The starting design is a helical minibinder of 87 residues, set against a bacterial thioredoxin domain-containing protein.

Target sequence: MACKQSESDTRGGFSPPIGKHMQMVQFELTSLTDNVVLDSKKLEGQVLLVTFFATWCPPCIQEIPTLIALQDFYKEKAFSVVAFSVDEGDPAALYKLIEKYGINYPVLLADLEIARGFGGVSGIPVTFLVNRKGEIVKKYLGYVEHDVLEEEIKQMIPAG

Starting binder sequence: QTLEEEIEEMEELLEKYPGRNEEFYFRFRILKSFYEYVKYLKEQGDEEAEELWKQFEKQFKKYKKKWKKIKKKILKEIKEEKKKKKQ

Predicted starting complex, target first:
């Protein structure tokens, strides 16, 4: 059964109908942040903020401080940022970006298979929220304000 | 040929035969999205548009280097399939 997507929501996101949520793709990819292989199975049980970006994408760059802050604030609560780069070729620009901003979350190289695993990606930035059961529950097209993301994540993580 | 005409020619072939090189088509769509964004900013007189246009051209040049070979491969495959159908 194919998932239906809604791209419109004046509040910056949309949700598939209940019972139609897509499971996040499984992957095993090297994170450029620490050059360690990240197995998606180690992310099970966590709320994930997944973003697709590129070093040449200005609104993507604009989001980086927000992502760093969220990762730091929620690091000991079932939560992680996961960033997929669509940059091609030599990763030098990605390493430079990681160092420049002090990026503290996994940065992975995306391919078509990864993009398909999130229902397809045709523009960036695009951000997905994945619940603790591994279901993609929300999608944001374009730049997303810090407060919007924080409000959603807060609701998905137990108080504590 | 203008940059816009080059993008339209790429788009026409890739959209007609999206399964021939899905990885390249995936990246084309993202690059075109960036093109449209920068074009919009230029139309609005945005002061950053010129620098962003230079970034787009740099990315497009990298993409274009791969295109010649990919285009030839796609057209060759289509031609070979037409031969098999006639047999």
């Amino acid at each position: 059964m194919a998932c239906k997507q809604s791209e419109s929501d004046t509040r910056g996101g949309f949700s598939p109908p209940i019972g139609k949520h897509m499971q996040m793709v499984q992957f095993e990819l090297t994170s450029l942040t620490d050059n360690v292989v990240l197995d998606s199975k180690k992310l099970e049980g966590q709320v994930l903020l997944v973003t697709f970006f590129a070093t040449w994408c200005p609104p993507c760059i604009q989001e980086i401080p927000t992502l760093i802050a969220l990762q730091d604030f929620y690091k000991e609560k079932a939560f992680s940022v996961v960033a997929f780069s669509v940059d091609e070729g030599d990763p030098a620009a990605l390493y430079k970006l990681i160092e420049k901003y002090g990026i503290n979350y996994p940065v992975l190289l995306a391919d078509l298979e990864i993009a398909r695993g999130f229902g397809g990606v045709s523009g960036i930035p695009v951000t997905f929220l994945v619940n603790r059961k591994g279901e993609i529950v929300k999608k944001y097209l374009g730049y997303v304000e810090h407060d919007v993301l924080e409000e959603e994540i807060k609701q998905m993580i137990p108080a504590g | 040929q203008t940059l816009e005409e080059e993008i339209e020619e790429m788009e026409e072939l890739l959209e007609k035969y999206p399964g021939r090189n899905e990885e390249f088509y995936f990246r084309f769509r993202i690059l075109k999205s960036f093109y449209e964004y920068v074009k919009y900013l230029k139309e609005q007189g945005d002061e950053e548009a010129e620098e962003l246009w230079k970034q787009f051209e740099k990315q497009f040049k990298k993409y274009k280097k791969k295109w010649k070979k990919i285009k030839k491969k796609i057209l060759k495959e289509i031609k070979e399939e037409k031969k098999k159908k006639k047999q």

The binder's second helix makes most of the contact. Its Phe26 lies against target Leu112, Ala115 and Val121, while Ile30 and Phe34 meet target Trp56. Binder Arg27 hydrogen-bonds to the backbone of target Val86 and Ala110 and pairs with target Glu88. From the third helix, Leu52 touches target Pro58 and Lys66 also pairs with Glu88.

All structures and outcomes here are computed, with nothing measured in a lab. Each step applies swaps to the baseline, the best design so far.

## Step 1: positions 26, 29, 34, 59

With methionine in place of Phe26, leucine in place of Arg29, tryptophan in place of Phe34 and valine in place of Gln59, predicted binding is far weaker. All four originals touch the target, Phe34 and Gln59 at its Trp56. The variant cannot be placed reliably, so the cause stays open.

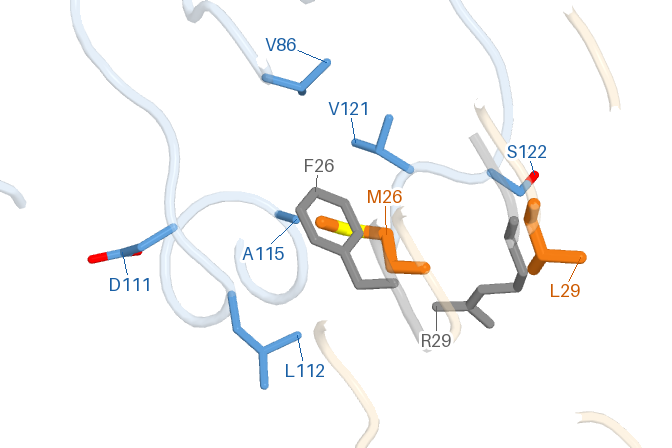
Met26 and Leu29 near target Leu112, Ala115 and Ser122, with old side chains gray, new ones orange and target residues blue. In every panel, a dashed line is a polar contact in that particular model; the text follows the consensus of the predictions, so the two can differ.

## Step 2: positions 52, 66

Tyrosine in place of Leu52 and arginine in place of Lys66 bring a large predicted gain. Where leucine reaches only target Pro58, tyrosine also covers Pro59 and hydrogen-bonds to Gln62. Aromatic rings sit well against prolines, which may explain the gain, though Arg66, still paired with target Glu88, could contribute. This becomes the baseline.

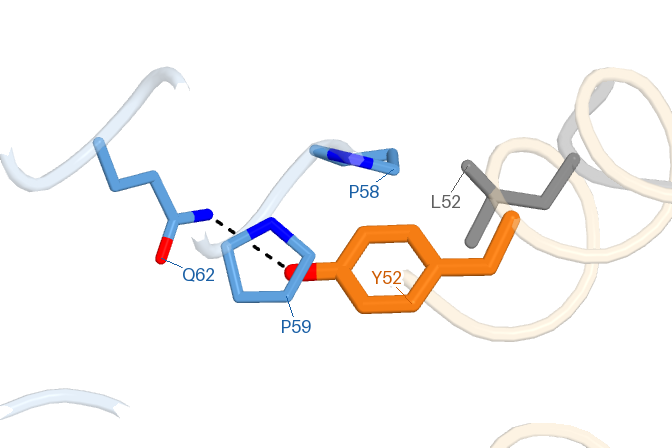
Tyrosine in place of Leu52, beside target Pro58, Pro59 and Gln62.

## Step 3: positions 26, 52

Serine in place of Phe26 and asparagine in place of Tyr52 make the modelled interaction much weaker. Serine only grazes the patch around target Leu112 that the ring covered, and asparagine keeps Pro58 but loses Pro59 and Gln62. Both small polar residues probably leave hydrophobic surface uncovered.

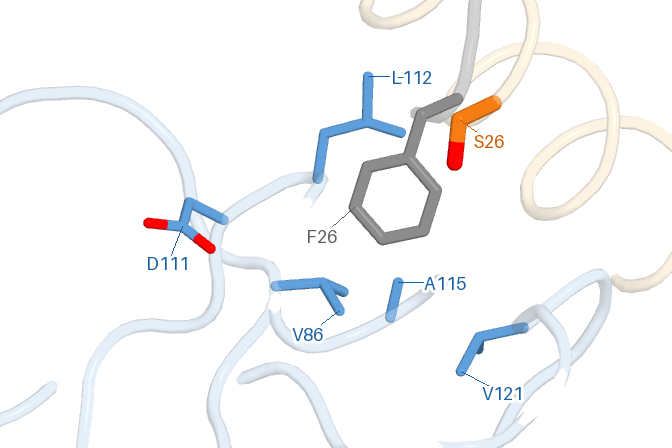
Serine in place of Phe26, with target Val86, Leu112 and Ala115.

## Step 4: positions 26, 30

Methionine in place of Phe26 and valine in place of Ile30 give a large predicted loss. Methionine merely brushes target Ala115 and Val121, and valine trades target Val86 for Val121. Binder Glu23 also loses its backbone bond to target Leu112. Both swaps stay hydrophobic, so shape seems to matter too.

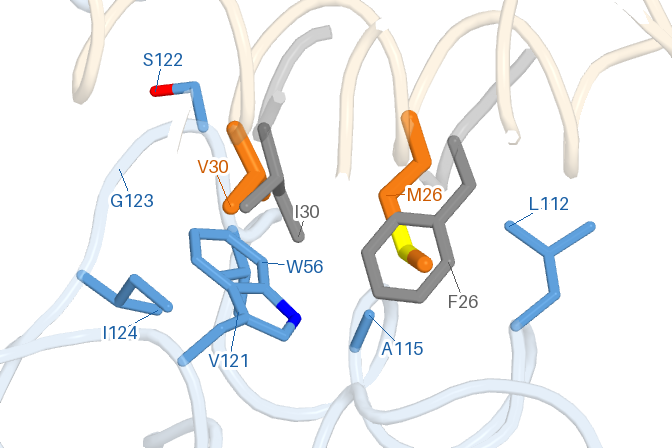
Val30 and Met26 among target Trp56, Leu112, Val121 and Ile124.

## Step 5: positions 23, 30, 52, 66

This step puts tryptophan in place of Glu23, tyrosine in place of Ile30, leucine in place of Tyr52 and asparagine in place of Arg66. Predicted binding is far weaker, and no dependable pose emerges. The new rings may crowd the interface, but the step also undoes Tyr52 and removes the charge facing target Glu88.

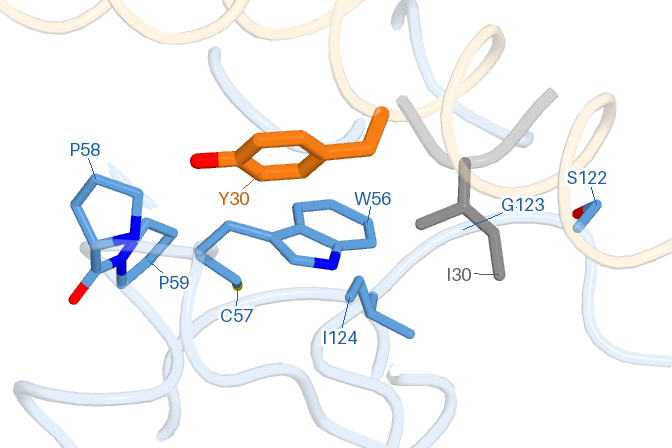
Tyrosine in place of Ile30, near target Trp56, Ser122 and Ile124.

## Step 6: positions 27, 30, 31, 33

Valine in place of each of Arg27, Ile30 and Ser33, with alanine in place of Leu31, is predicted to be very harmful. The binding position becomes uncertain. Valine cannot make arginine's hydrogen bonds, and the smaller residues at 30 and 31 presumably offer target Trp56 less cover.

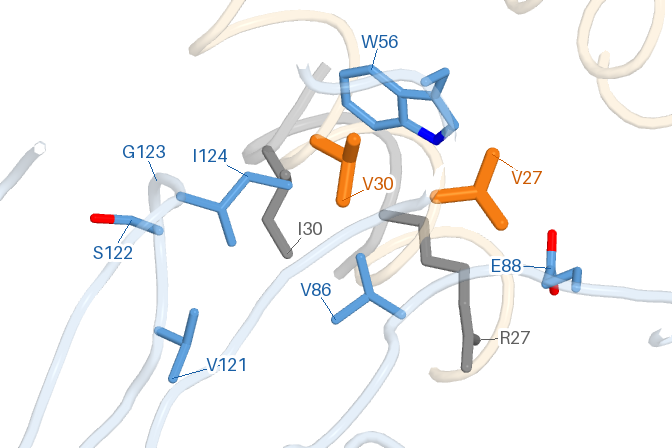
Val30 and Val27 laid onto the earlier design's pose, near target Trp56, Val86 and Glu88.

## Step 7: positions 48, 59, 73, 86

With lysine in place of Glu48, glutamate in place of Gln59, glutamate in place of Lys73 and asparagine in place of Lys86, the modelled interaction gets stronger. The contacts do not explain why. Glu59 rests against target Trp56 as glutamine did, binder positions 73 and 86 make no lasting contact, and positions 48 and 52 both lose their bonds to target Gln62. All four swaps enter the baseline.

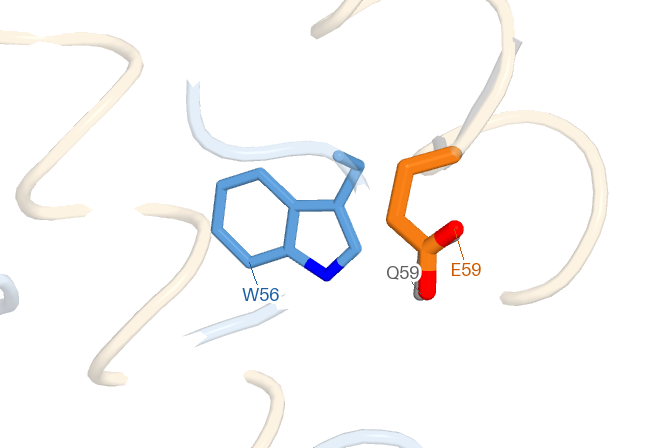
Glutamate in place of Gln59, beside target Trp56.

## Step 8: positions 22, 30, 36, 40

Aspartate in place of Glu22, valine in place of Ile30, arginine in place of Glu36 and phenylalanine in place of Tyr40 yield a predicted loss. Positions 22, 36 and 40 have little or no target contact either way. The likeliest cause is the shorter Val30, which no longer reaches target Val86 or Val121.

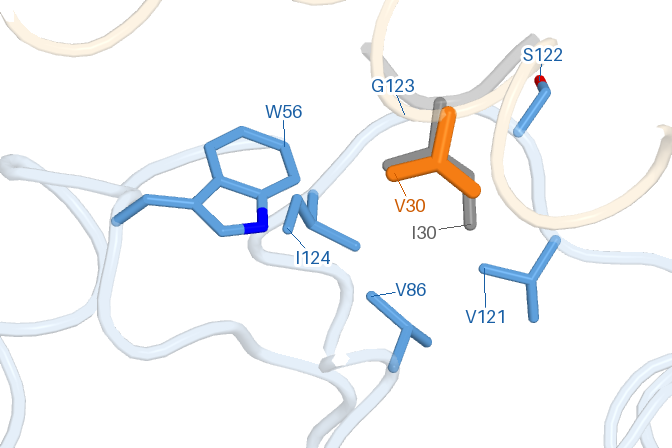
Valine in place of Ile30, among target Trp56, Val86, Val121 and Ile124.

## Step 9: positions 27, 55

Predicted binding is weaker with lysine in place of Arg27 and isoleucine in place of Gln55. Lysine exchanges the backbone bonds to target Val86 and Ala110 for one to Asp87, and pairs with Glu88. Isoleucine adds target Trp56 to its Pro58 contact, while binder Tyr52 slips off target Pro59. Either swap could be responsible.

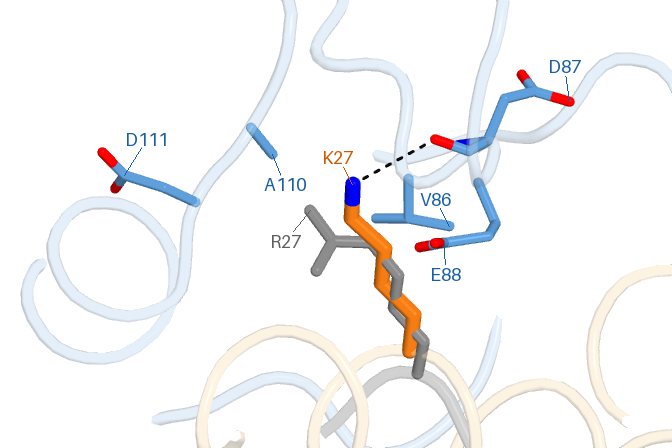
Lysine in place of Arg27, near target Val86, Asp87, Glu88 and Ala110.

## Step 10: positions 22, 27, 34, 36

Leucine in place of Glu22, tyrosine in place of Arg27, histidine in place of Phe34 and alanine in place of Glu36 weaken the modelled interaction greatly. Tyrosine keeps the backbone bond to target Ala110 but not Val86, and brings no positive charge to an acidic loop. Histidine holds target Trp56 but loses Pro58. These look costlier than the peripheral swaps at 22 and 36.

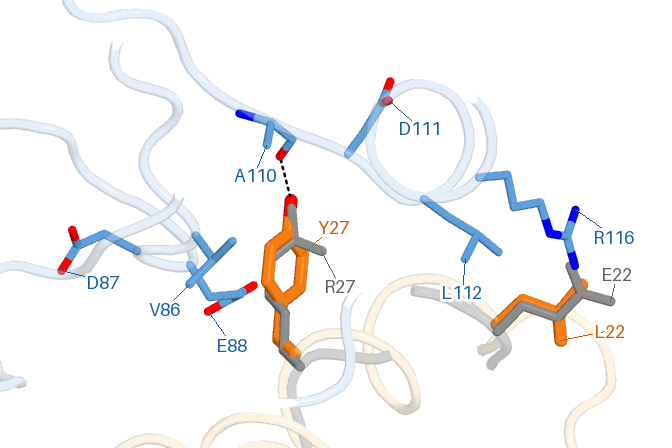
Tyr27 and Leu22, with target Val86, Glu88, Ala110 and Leu112.

## Step 11: positions 22, 30, 59, 66

Alanine in place of Glu22, proline in place of Ile30, and lysine in place of both Glu59 and Arg66 produce a large predicted loss. The lysines preserve the contacts with target Trp56 and Glu88. Proline gives up target Val86, Val121 and Ser122 and tends to distort helices, making it the main suspect.

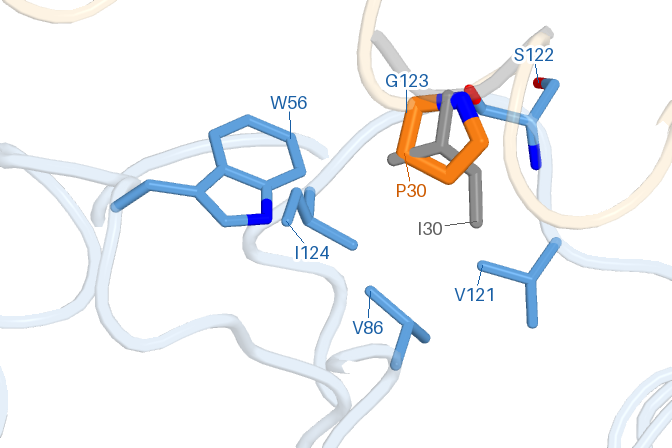
Proline in place of Ile30, near target Trp56, Val121 and Ile124.

## Step 12: positions 23, 27

Asparagine in place of Glu23 and lysine in place of Arg27 leave predicted binding about the same, and the baseline stays. Asparagine keeps the backbone bond to target Leu112 without putting a negative charge beside Asp111. Lysine again engages target Asp87 and Glu88. Either lysine is tolerable here, or relieving that repulsion offsets its cost.

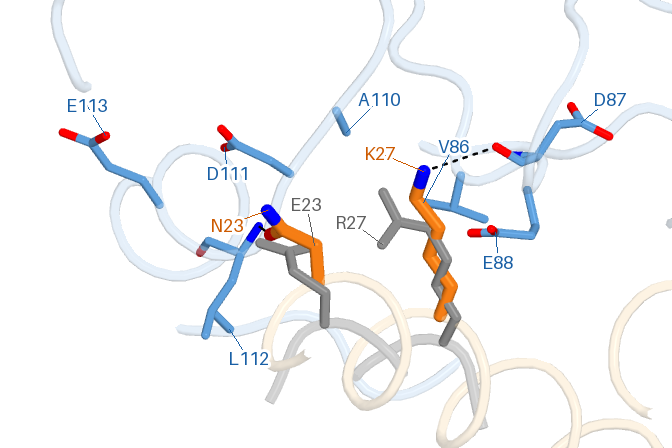
Lys27 and Asn23, with target Asp87, Glu88, Asp111 and Leu112.

## Step 13: positions 23, 26, 40, 59

Arginine in place of Glu23, tyrosine in place of Phe26, leucine in place of Tyr40 and valine in place of Glu59 are together predicted to be harmful. Arginine gains a salt bridge to target Asp111 but loses the Leu112 backbone bond, and tyrosine lets go of target Val86 and Asp111. Contacts at 40 and 59 are unchanged. The new charge pair apparently cannot make up for the rest.

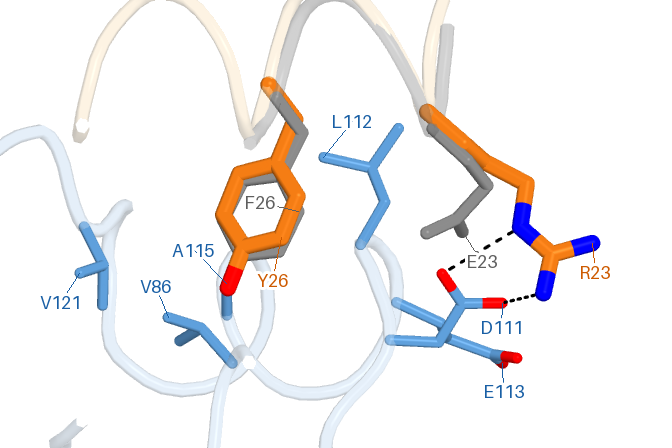
Tyr26 and Arg23 beside target Asp111, Leu112 and Ala115.

## Step 14: positions 22, 23, 26, 66

With leucine in place of Glu22, methionine in place of Glu23, tyrosine in place of Phe26 and lysine in place of Arg66, the modelled interaction gets much weaker. Leu22 settles against target Leu112 and Lys66 still pairs with Glu88, but methionine loses the Leu112 backbone bond. Tyrosine again misses target Val86, perhaps because its hydroxyl shifts the ring.

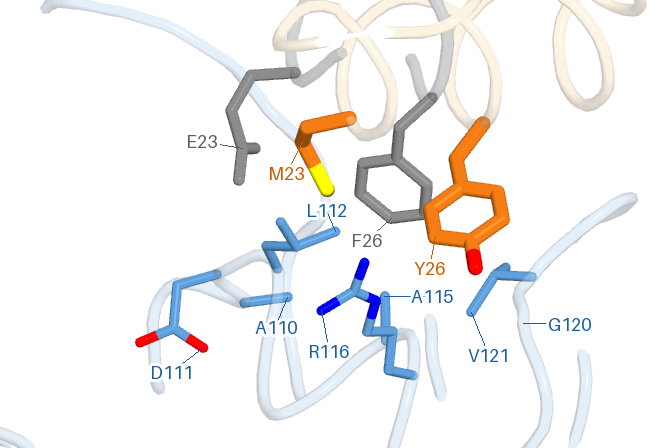
Tyr26 and Met23 near target Asp111, Leu112, Ala115 and Gly120.

## Step 15: positions 23, 37, 59, 66

Arginine in place of Glu23, asparagine in place of Tyr37, methionine in place of Glu59 and tyrosine in place of Arg66 lead to far weaker predicted binding. There is no trustworthy pose to read. Tyr37 has no lasting target contact in the baseline, so losing Arg66's salt bridge to target Glu88 is a more plausible contributor.

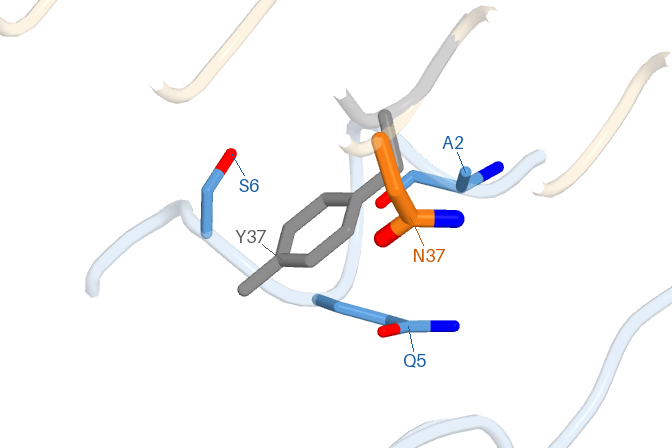
Asparagine in place of Tyr37, laid onto the earlier design's pose near target Ala2, Gln5 and Ser6.

## Step 16: positions 22, 30, 34, 36

Arginine in place of Glu22, threonine in place of Ile30, tyrosine in place of Phe34 and glycine in place of Glu36 give a predicted loss. Position 22 stays peripheral and Tyr34 retains target Trp56 and Pro58, but the smaller, polar threonine loses Trp56, Val121 and Ile124. Glycine may also loosen the helix.

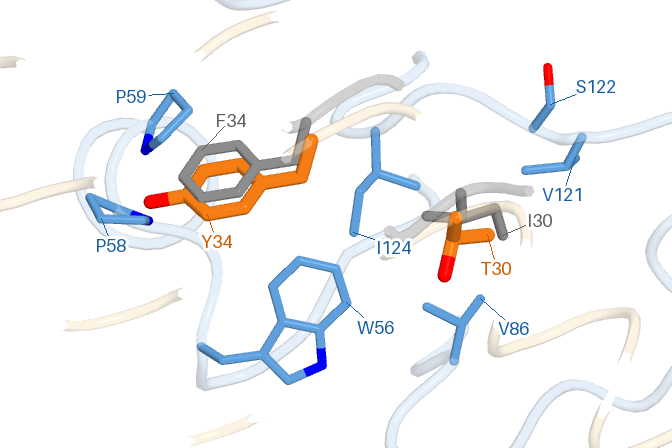
Thr30 and Tyr34, with target Trp56, Pro58, Val86 and Ile124.

## What the target wants

The best design is the baseline from step 7, with far stronger predicted binding than the start and a confidently modelled interface. It carries Tyr52 and Arg66 from step 2, plus Lys48, Glu59, Glu73 and Asn86.

Final binder sequence: QTLEEEIEEMEELLEKYPGRNEEFYFRFRILKSFYEYVKYLKEQGDEKAEEYWKQFEKEFKKYKKRWKKIKKEILKEIKEEKKKKNQ

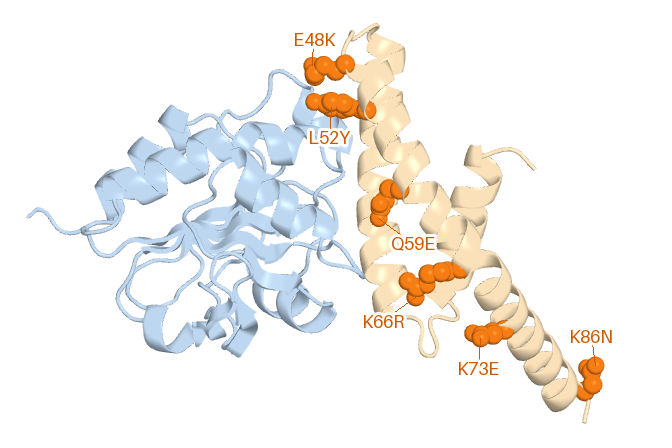
The final complex, with the target pale blue, the binder pale orange and side chains that differ from the start as orange spheres.

Swaps always come in groups, so advice on single positions is inferred. The predictions favor a hydrophobic center on the binder's second helix: phenylalanine at 26 against target Leu112 and Ala115, isoleucine at 30 among target Trp56, Val86 and Ile124, and Leu31 and Phe34 against Trp56. On the third helix, they favor tyrosine at 52 over target Pro58 and Pro59, with Gln55 and Glu59 alongside Pro58 and Trp56.

Around that center, they favor positive side chains at binder positions 27 and 66, facing the loop that holds target Glu88; the best design has arginine at both. At 23, glutamate or asparagine keeps the hydrogen bond to the backbone of target Leu112.

The changes to avoid are replacing Phe26 or Ile30, even with close relatives, shrinking Tyr52, and removing the charge at 27 or 66. Every variant that does any of these is predicted to bind more weakly.